# Reshaping a minibinder for a MIP18 family-like domain-containing protein

The starting design was a minibinder of 83 residues, its four helices set against a MIP18 family-like domain-containing protein.

Target sequence: MTFTKDDIIDILKTVLDPEVHLDVWTMGLIYNIEVTGKKVAILMTYTTPFCPWGPQLNDEIITTLKDHLGATEVDITLTFDPPYKMTEDLRAMLGI

Starting binder: SKMSERQKKDRRKRYEEIAKIPPSRAREIAEEESEEYVEDVIENLKNVLENPEIYSKKSLKATRKYLKIFEKVLEEKRKKRNQ

Computed backbone of the complex, before any changes:
């Protein structure tokens, strides 16, 4: 009937970064998730600040949360603080 | 031109954050990224300037600076590729 933060994380695991082809959650792009009733607030970043696919990525997140979980509002806030830093484990997995 | 009010709000907030990026860092990013990335960013920046009613004056001013930077870097990349 309602959804939890874990349900949101499961959705985020299906949303791929188009440059790296790994999901935004595993990449560490999601800095915070707040759920208030059916409203979702996401604080996130990109691997590169001018990310040209950013609007499409945001629209996919918003649409998927609304359509699959019934979120009534999804607010995505972009930040570069702290700057994104890929972990060594993730670099090794991606071969970079 | 068919953007919803939610999409307009999201785009406005995005470019308010992007506007905080110093021009020198924008140039470094453009130089580090591929020609395709730079071309895609240029198209997005042009779309911002084509819809000025959505964005703040600060965002528009920053966008004009970034557009000049990215266009110059693209020209430099194409020149090097044609050597």
């Amino acid at each position: 009937m309602t959804f939890t933060k874990d349900d949101i994380i499961d959705i985020l695991k299906t949303v791929l970064d188009p440059e790296v082809h790994l999901d935004v959650w595993t990449m560490g792009l999601i800095y915070n998730i707040e759920v208030t009733g059916k409203k979702v607030a996401i604080l996130m970043t990109y691997t590169t600040p001018f990310c040209p696919w950013g609007p499409q990525l945001n629209d996919e997140i918003i649409t998927t949360l609304k359509d699959h979980l019934g979120a009534t509002e999804v607010d995505i806030t972009l930040t570069f603080d702290p700057p994104y830093k890929m972990t060594e484990d993730l670099r090794a997995m991606l071969g970079i | 031109s068919k953007m919803s009010e939610r999409q307009k709000k999201d785009r406005r907030k995005r470019y308010e954050e992007i506007a905080k990026i110093p021009p020198s860092r924008a140039r470094e990013i453009a130089e580090e990224e591929s020609e395709e990335y730079v071309e895609d960013v240029i198209e997005n920046l042009k779309n911002v300037l084509e819809n000025p009613e959505i964005y703040s004056k600060k965002s528009l001013k920053a966008t004009r600076k970034y557009l000049k930077i990215f266009e110059k870097v693209l020209e430099e990349k194409r020149k090097k590729r044609n050597q």

Every structure and binding change described here was computed by a model, not measured.

The binder gathered around a target loop running from T48 to W53. The target's F50 sat among binder residues I18, I21, A26, I29, Y37, V41, Y66 and F70, while the binder's third helix lay against target P52. The first helix reached farther, meeting a target helix at P55 and I62 and a strand at D75 and L78. Each step below mutated the current lead, meaning the best binder design up to that point.

## Step 1: R6N+I18W

Given R6N+I18W, the variant was expected to fall far short of the starting design in binding. In the first helix, R6 had rested on target I62, near the like-charged K66, and I18 on target F50. The variant could not be placed reliably. Tryptophan may have crowded F50, but neither mutation was tested alone.

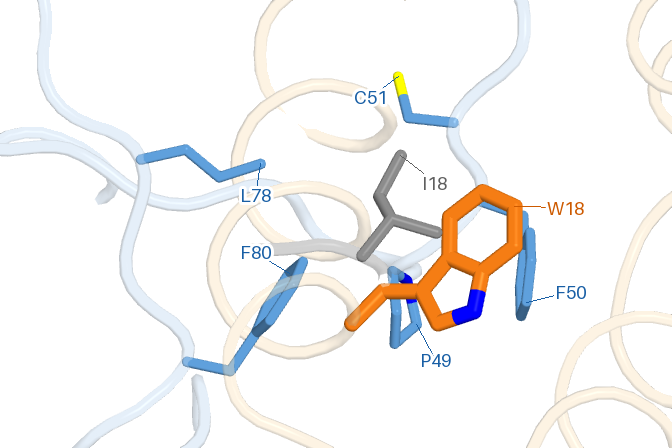
I18W laid onto the earlier pose, with the old side chain in gray, the new in orange, and target residues including F50 and F80 in blue. The close-ups each come from a single predicted structure, whose polar contacts are dashed; some don't hold up in repeat predictions, and the text doesn't count them.

## Step 2: R25F+I29M

R25F+I29M was flagged for a large predicted loss of affinity. In the second helix, R25 had only grazed target P49, whereas I29 had leaned on both P49 and F50. No dependable bound arrangement emerged, so there were no new contacts to explain the loss.

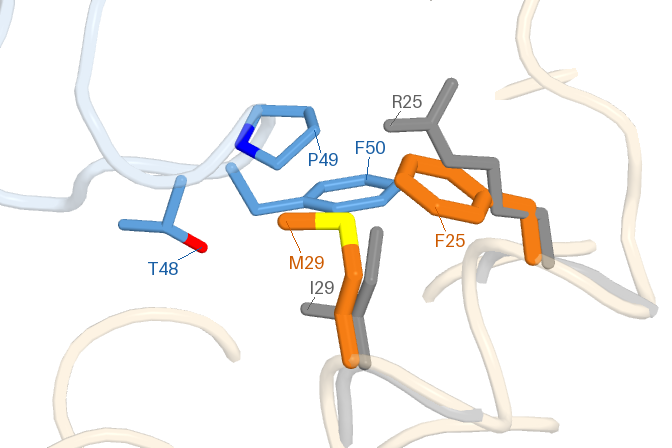
R25F+I29M laid onto the earlier pose, beside target T48, P49 and F50.

## Step 3: D40A

Introducing D40A improved predicted binding, and the variant became the current lead. Alanine kept this third-helix position against target P52, and binder Y37 gained contact with target C51, although binder R11 lost target P55 and binder R14 lost its hydrogen bond to target Y46. Removing a charge beside a nonpolar proline plausibly lowered the cost of shedding water.

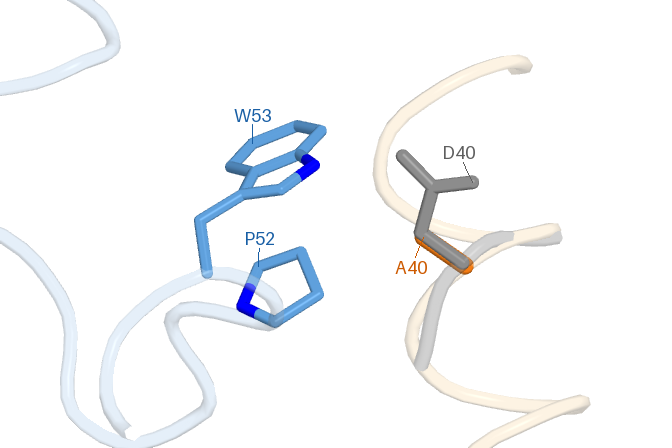
D40A beside target P52 and W53.

## Step 4: A26I

Grafting A26I onto the current lead greatly loosened its modelled grip. The larger second-helix residue still touched target F50, but binder I21 and I29 both lost contact with that ring. The branched side chain seemed to displace its neighbours from an already full pocket.

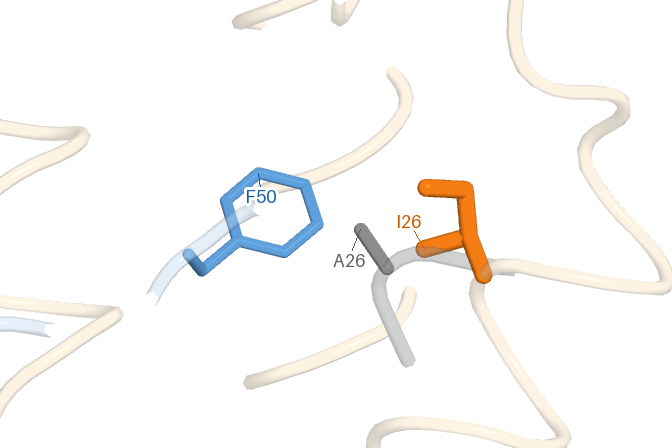
A26I beside target F50.

## Step 5: I18V

With I18V, the variant was expected to roughly equal the current lead in binding, and it was not adopted. Valine, one carbon smaller, still reached target F50, and binder R14 added a hydrogen bond to the backbone of target P49. The extra carbon appeared dispensable.

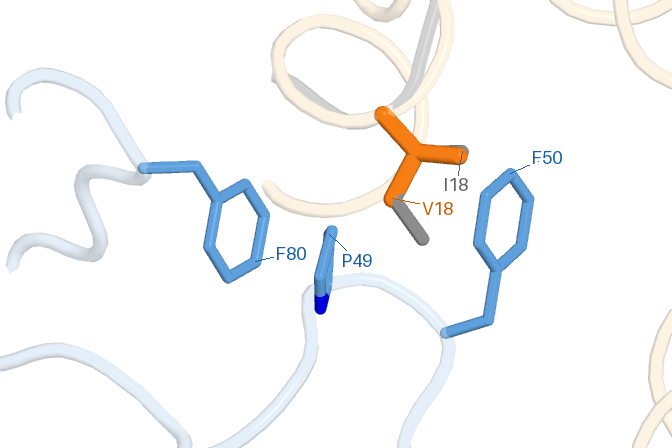
I18V with target P49, F50 and F80.

## Step 6: I18V+Y37M

I18V+Y37M was flagged for a predicted affinity gain, and both mutations were carried forward. In the third helix, Y37 had touched much of the target loop, hydrogen bonding to T48 and the backbone of C51. Methionine kept only the contacts with target E19, P52 and W53. Meanwhile V18 reached target F80 as well as F50, and binder R14 gained contacts with target Y46 and the P49 backbone.

Since I18V alone had been neutral, Y37M probably made the difference, alone or together with valine. A flexible side chain may have fitted the loop better despite the lost hydrogen bonds.

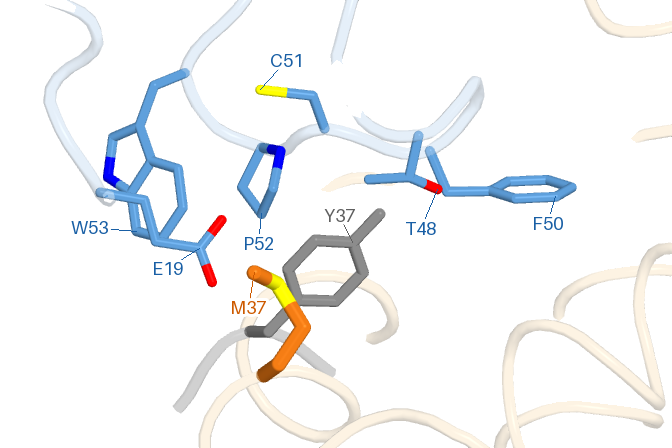
Y37M among target E19, T48, F50, C51, P52 and W53.

## Step 7: A26W

Introducing A26W brought a steep decline in predicted binding. Alanine had sat directly against target F50, and with tryptophan the model found no trustworthy placement. As with isoleucine, lack of room was the likely cause.

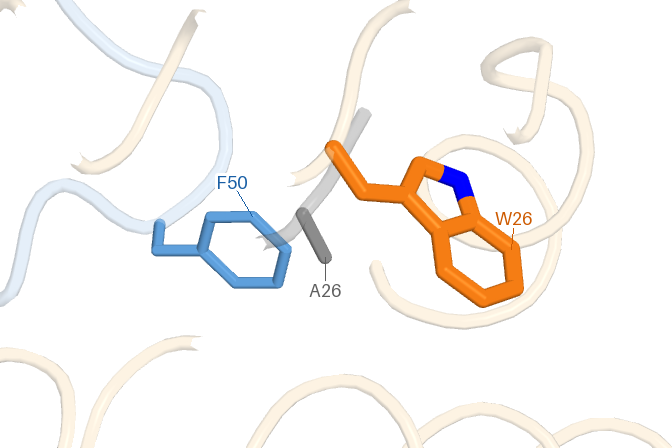
A26W next to target F50.

## Step 8: A26I+L45F

Adding A26I+L45F to the current lead sharply weakened its computed hold. A26 had contacted target F50, which L45 in the third helix had only brushed, and the variant's position on the target was uncertain. A26I had already been damaging alone, and L45F evidently offered no rescue.

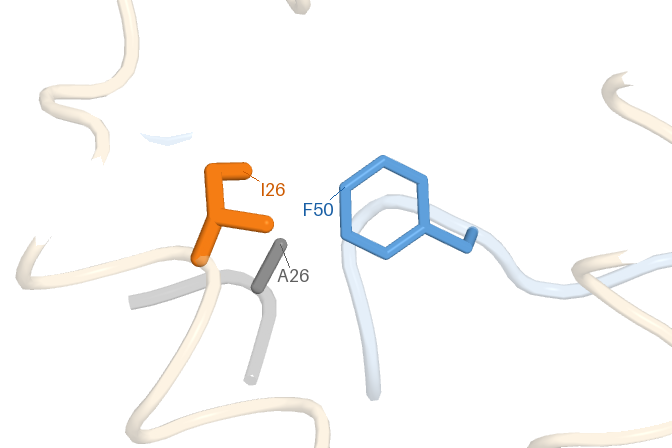
A26I shown with target F50.

## Step 9: A40L+Y66M

Given A40L+Y66M, the variant was expected to bind less well than the current lead. Leucine reached target W53 in addition to P52, and methionine in the fourth helix kept tyrosine's contact with target F50, but binder V18 lost target F80. Either added bulk at 40 or the missing ring at 66 could have been responsible.

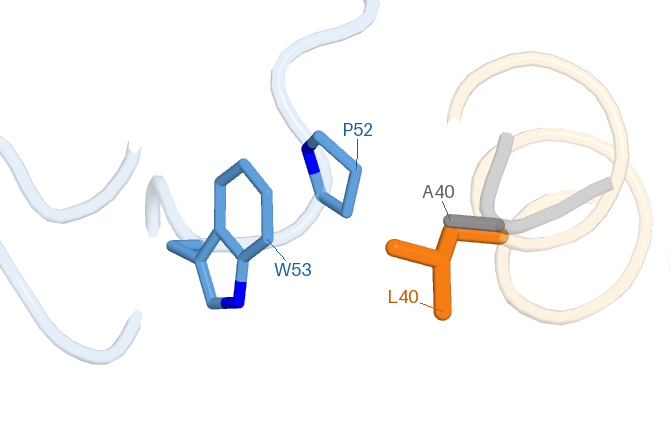
A40L beside target P52 and W53.

## Step 10: R14I+T63I

R14I+T63I was flagged for a large predicted gain in affinity and became the current lead. R14 had touched target Y46 and L78 and hydrogen bonded to the backbone at P49 and C51. Isoleucine instead lay against target P55, N58 and L78. Along the same helix, binder R11 gained a salt bridge to target D59, binder K13 a hydrogen bond to the backbone of target I76, and binder E17 a contact with target L78.

A compact nonpolar residue may have let the first helix settle more closely. Binder position 63 had no persistent target contact before or after, but an indirect contribution could not be excluded, so the gain belonged to the pair.

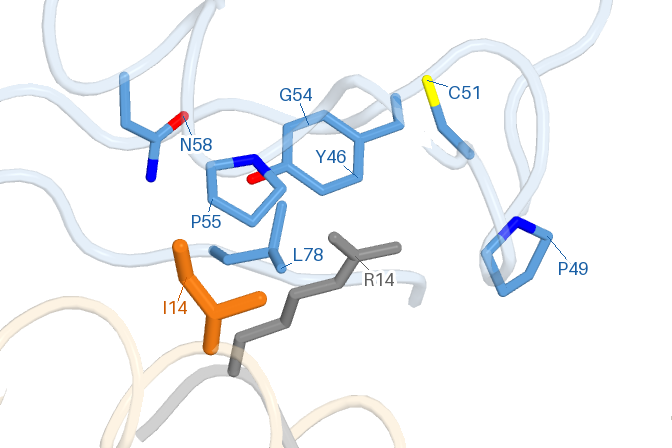
R14I with target residues including Y46, P55, N58 and L78.

## Step 11: I14W+F70V

Introducing I14W+F70V produced a large drop in predicted binding. Tryptophan kept target P55 and L78 and traded N58 for Y46 and G54, while valine gave up the contact F70 had made with target F50. Binder V18 shifted from target F80 to P49, binder I21 lost target F50, and binder K13 lost its backbone hydrogen bond. The pair may have overfilled one site while hollowing out another.

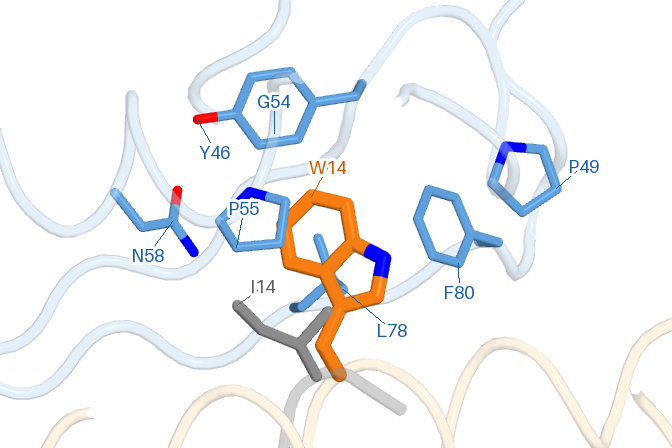
I14W with target residues including Y46, G54, P55 and L78.

## Step 12: R11L+Y66F

Grafting R11L+Y66F onto the current lead left its modelled grip about the same, and neither mutation was kept. Leucine still touched target P55, but the salt bridge to D59 disappeared, as did binder Q7's hydrogen bond to that residue and binder A40's contact with target W53. Phenylalanine stayed against target F50. Unless opposing effects cancelled, neither the salt bridge nor the tyrosine hydroxyl seemed essential.

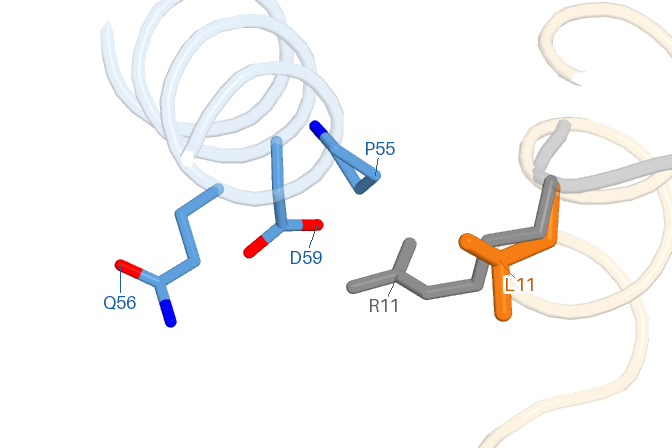
R11L beside target P55, Q56 and D59.

## Step 13: A40Q+N44S

Given A40Q+N44S, the variant was expected to bind about as well as the current lead, which stayed in place. Glutamine met target P52 and W53 as alanine had, and serine preserved asparagine's contact with P52. This suggested that aspartate's drawback at binder position 40 had been more its charge than its size.

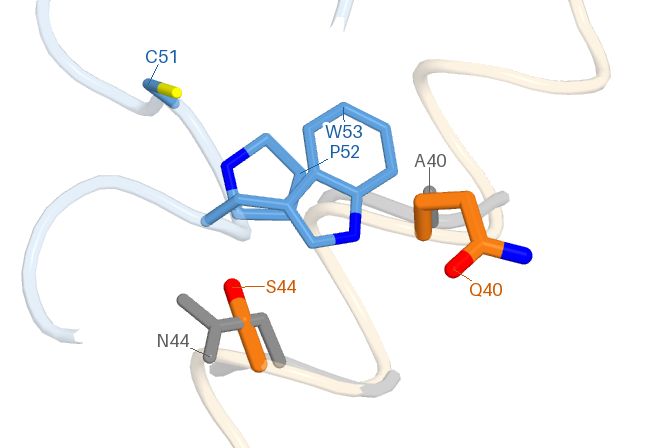
A40Q+N44S beside target C51, P52 and W53.

## Step 14: E17Q

E17Q was flagged as making little difference to predicted affinity and was not retained. Glutamate had lain along target L78, T79 and F80, whereas glutamine touched only L78. The charge and the extra contacts apparently offered little net benefit.

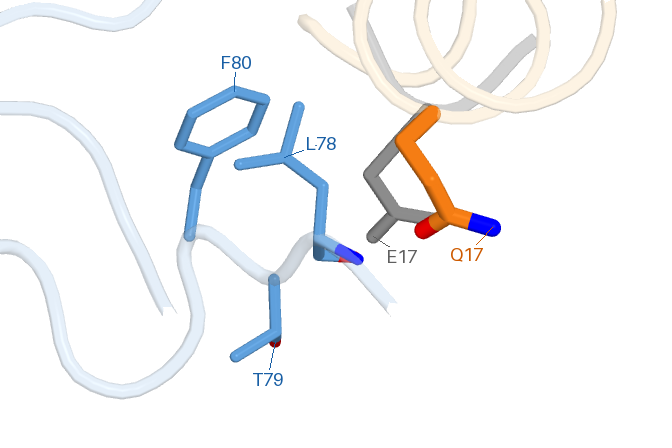
E17Q alongside target L78, T79 and F80.

## Step 15: K13R+E17Y

Introducing K13R+E17Y led to a decline in computed binding. Arginine preserved the salt bridge to target D75 but not lysine's hydrogen bond to the I76 backbone. Tyrosine kept target L78 and exchanged T79 and F80 for T77. Binder Q7 and A40 also lost target D59 and W53, respectively. The bulkier pair may have shifted the helix along the strand.

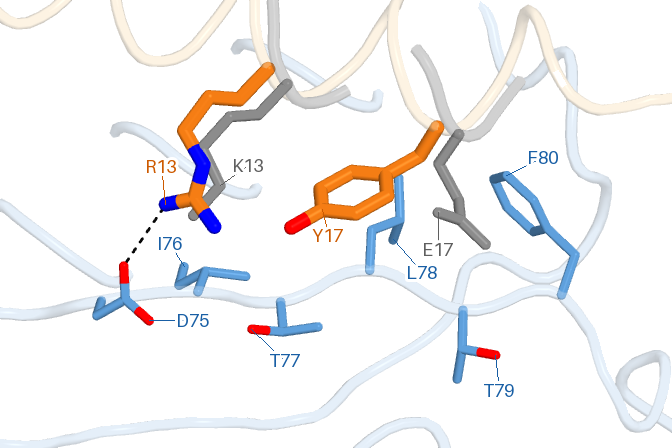
K13R+E17Y along target residues D75 to F80.

## Step 16: E33R+Y66R

Placing E33R+Y66R on the current lead greatly loosened its predicted grip. The binder's loop residue E33 had sat near the like-charged target E19, and Y66 against target F50. Charge reversal at 33 could in principle have eased repulsion, but the variant had no reliable docking position. A charge beside F50 was a plausible, unisolated cause.

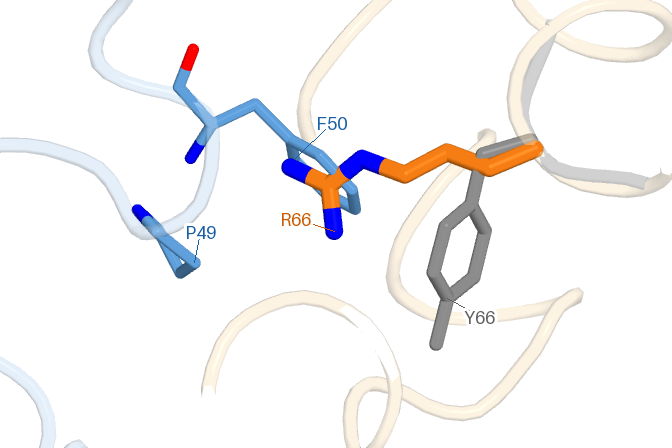
Y66R laid onto the earlier pose, near target P49 and F50.

## Step 17: Q7D+Y15R

Given Q7D+Y15R, the variant was expected to fall short of the current lead in binding. Aspartate replaced a hydrogen bond to target D59 with a nearby like charge, and arginine lost Y15's faint contact with target P55. Repulsion may have contributed, and a new hydrogen bond from binder N44 to the backbone of target P52 did not make up the loss.

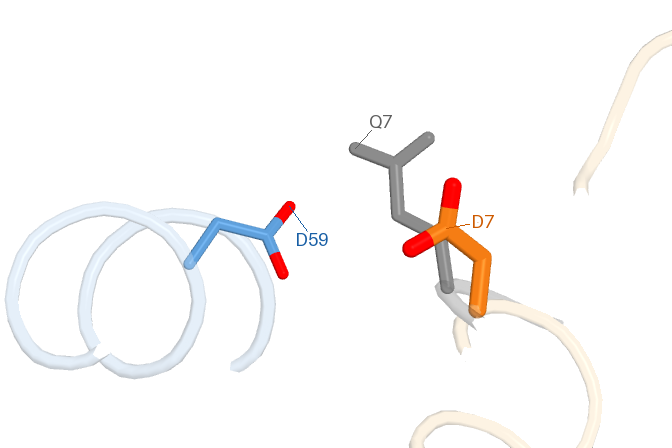
Q7D beside target D59.

## The final design and what the target favored

The best design came from step 10 and carried R14I+I18V+Y37M+D40A+T63I. It was predicted to bind far better than the start, with a confidently modelled interface.

Final binder: SKMSERQKKDRRKIYEEVAKIPPSRAREIAEEESEEMVEAVIENLKNVLENPEIYSKKSLKAIRKYLKIFEKVLEEKRKKRNQ

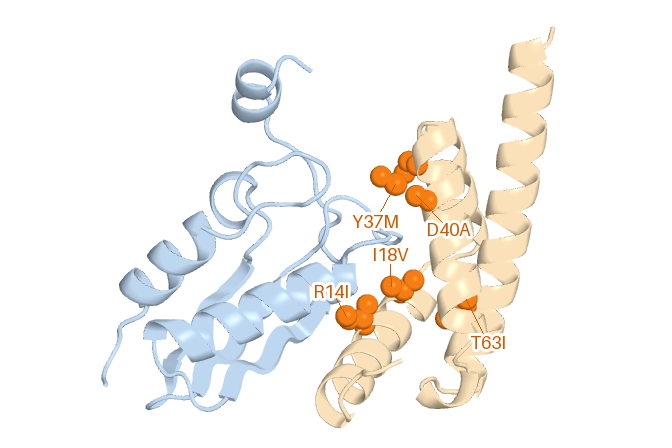
The whole final complex, with the target in pale blue, the binder in pale orange, and side chains that differ from the start as orange spheres.

The predictions favored a snug, largely nonpolar pocket around target F50, built from binder positions 18, 21, 26, 29, 41, 66 and 70. That meant alanine at 26, valine or isoleucine at 18, and branched aliphatic residues left in place at 21, 29 and 41. Aromatic rings at 66 and 70 appeared preferable, though that evidence came from paired mutations.

Against target P52 and W53, they favored flexible methionine at binder position 37 and an uncharged residue such as alanine at 40. Between target P55 and L78, the best design used isoleucine at 14, with lysine at 13 linking to target D75 and I76. Binder positions 11, 17 and 44 tolerated some change.

The predictions argued most clearly against extra bulk at binder position 26. More tentatively, they disfavored tryptophan at 14 or 18, charge against target F50 or P52, and an added acidic residue facing target D59.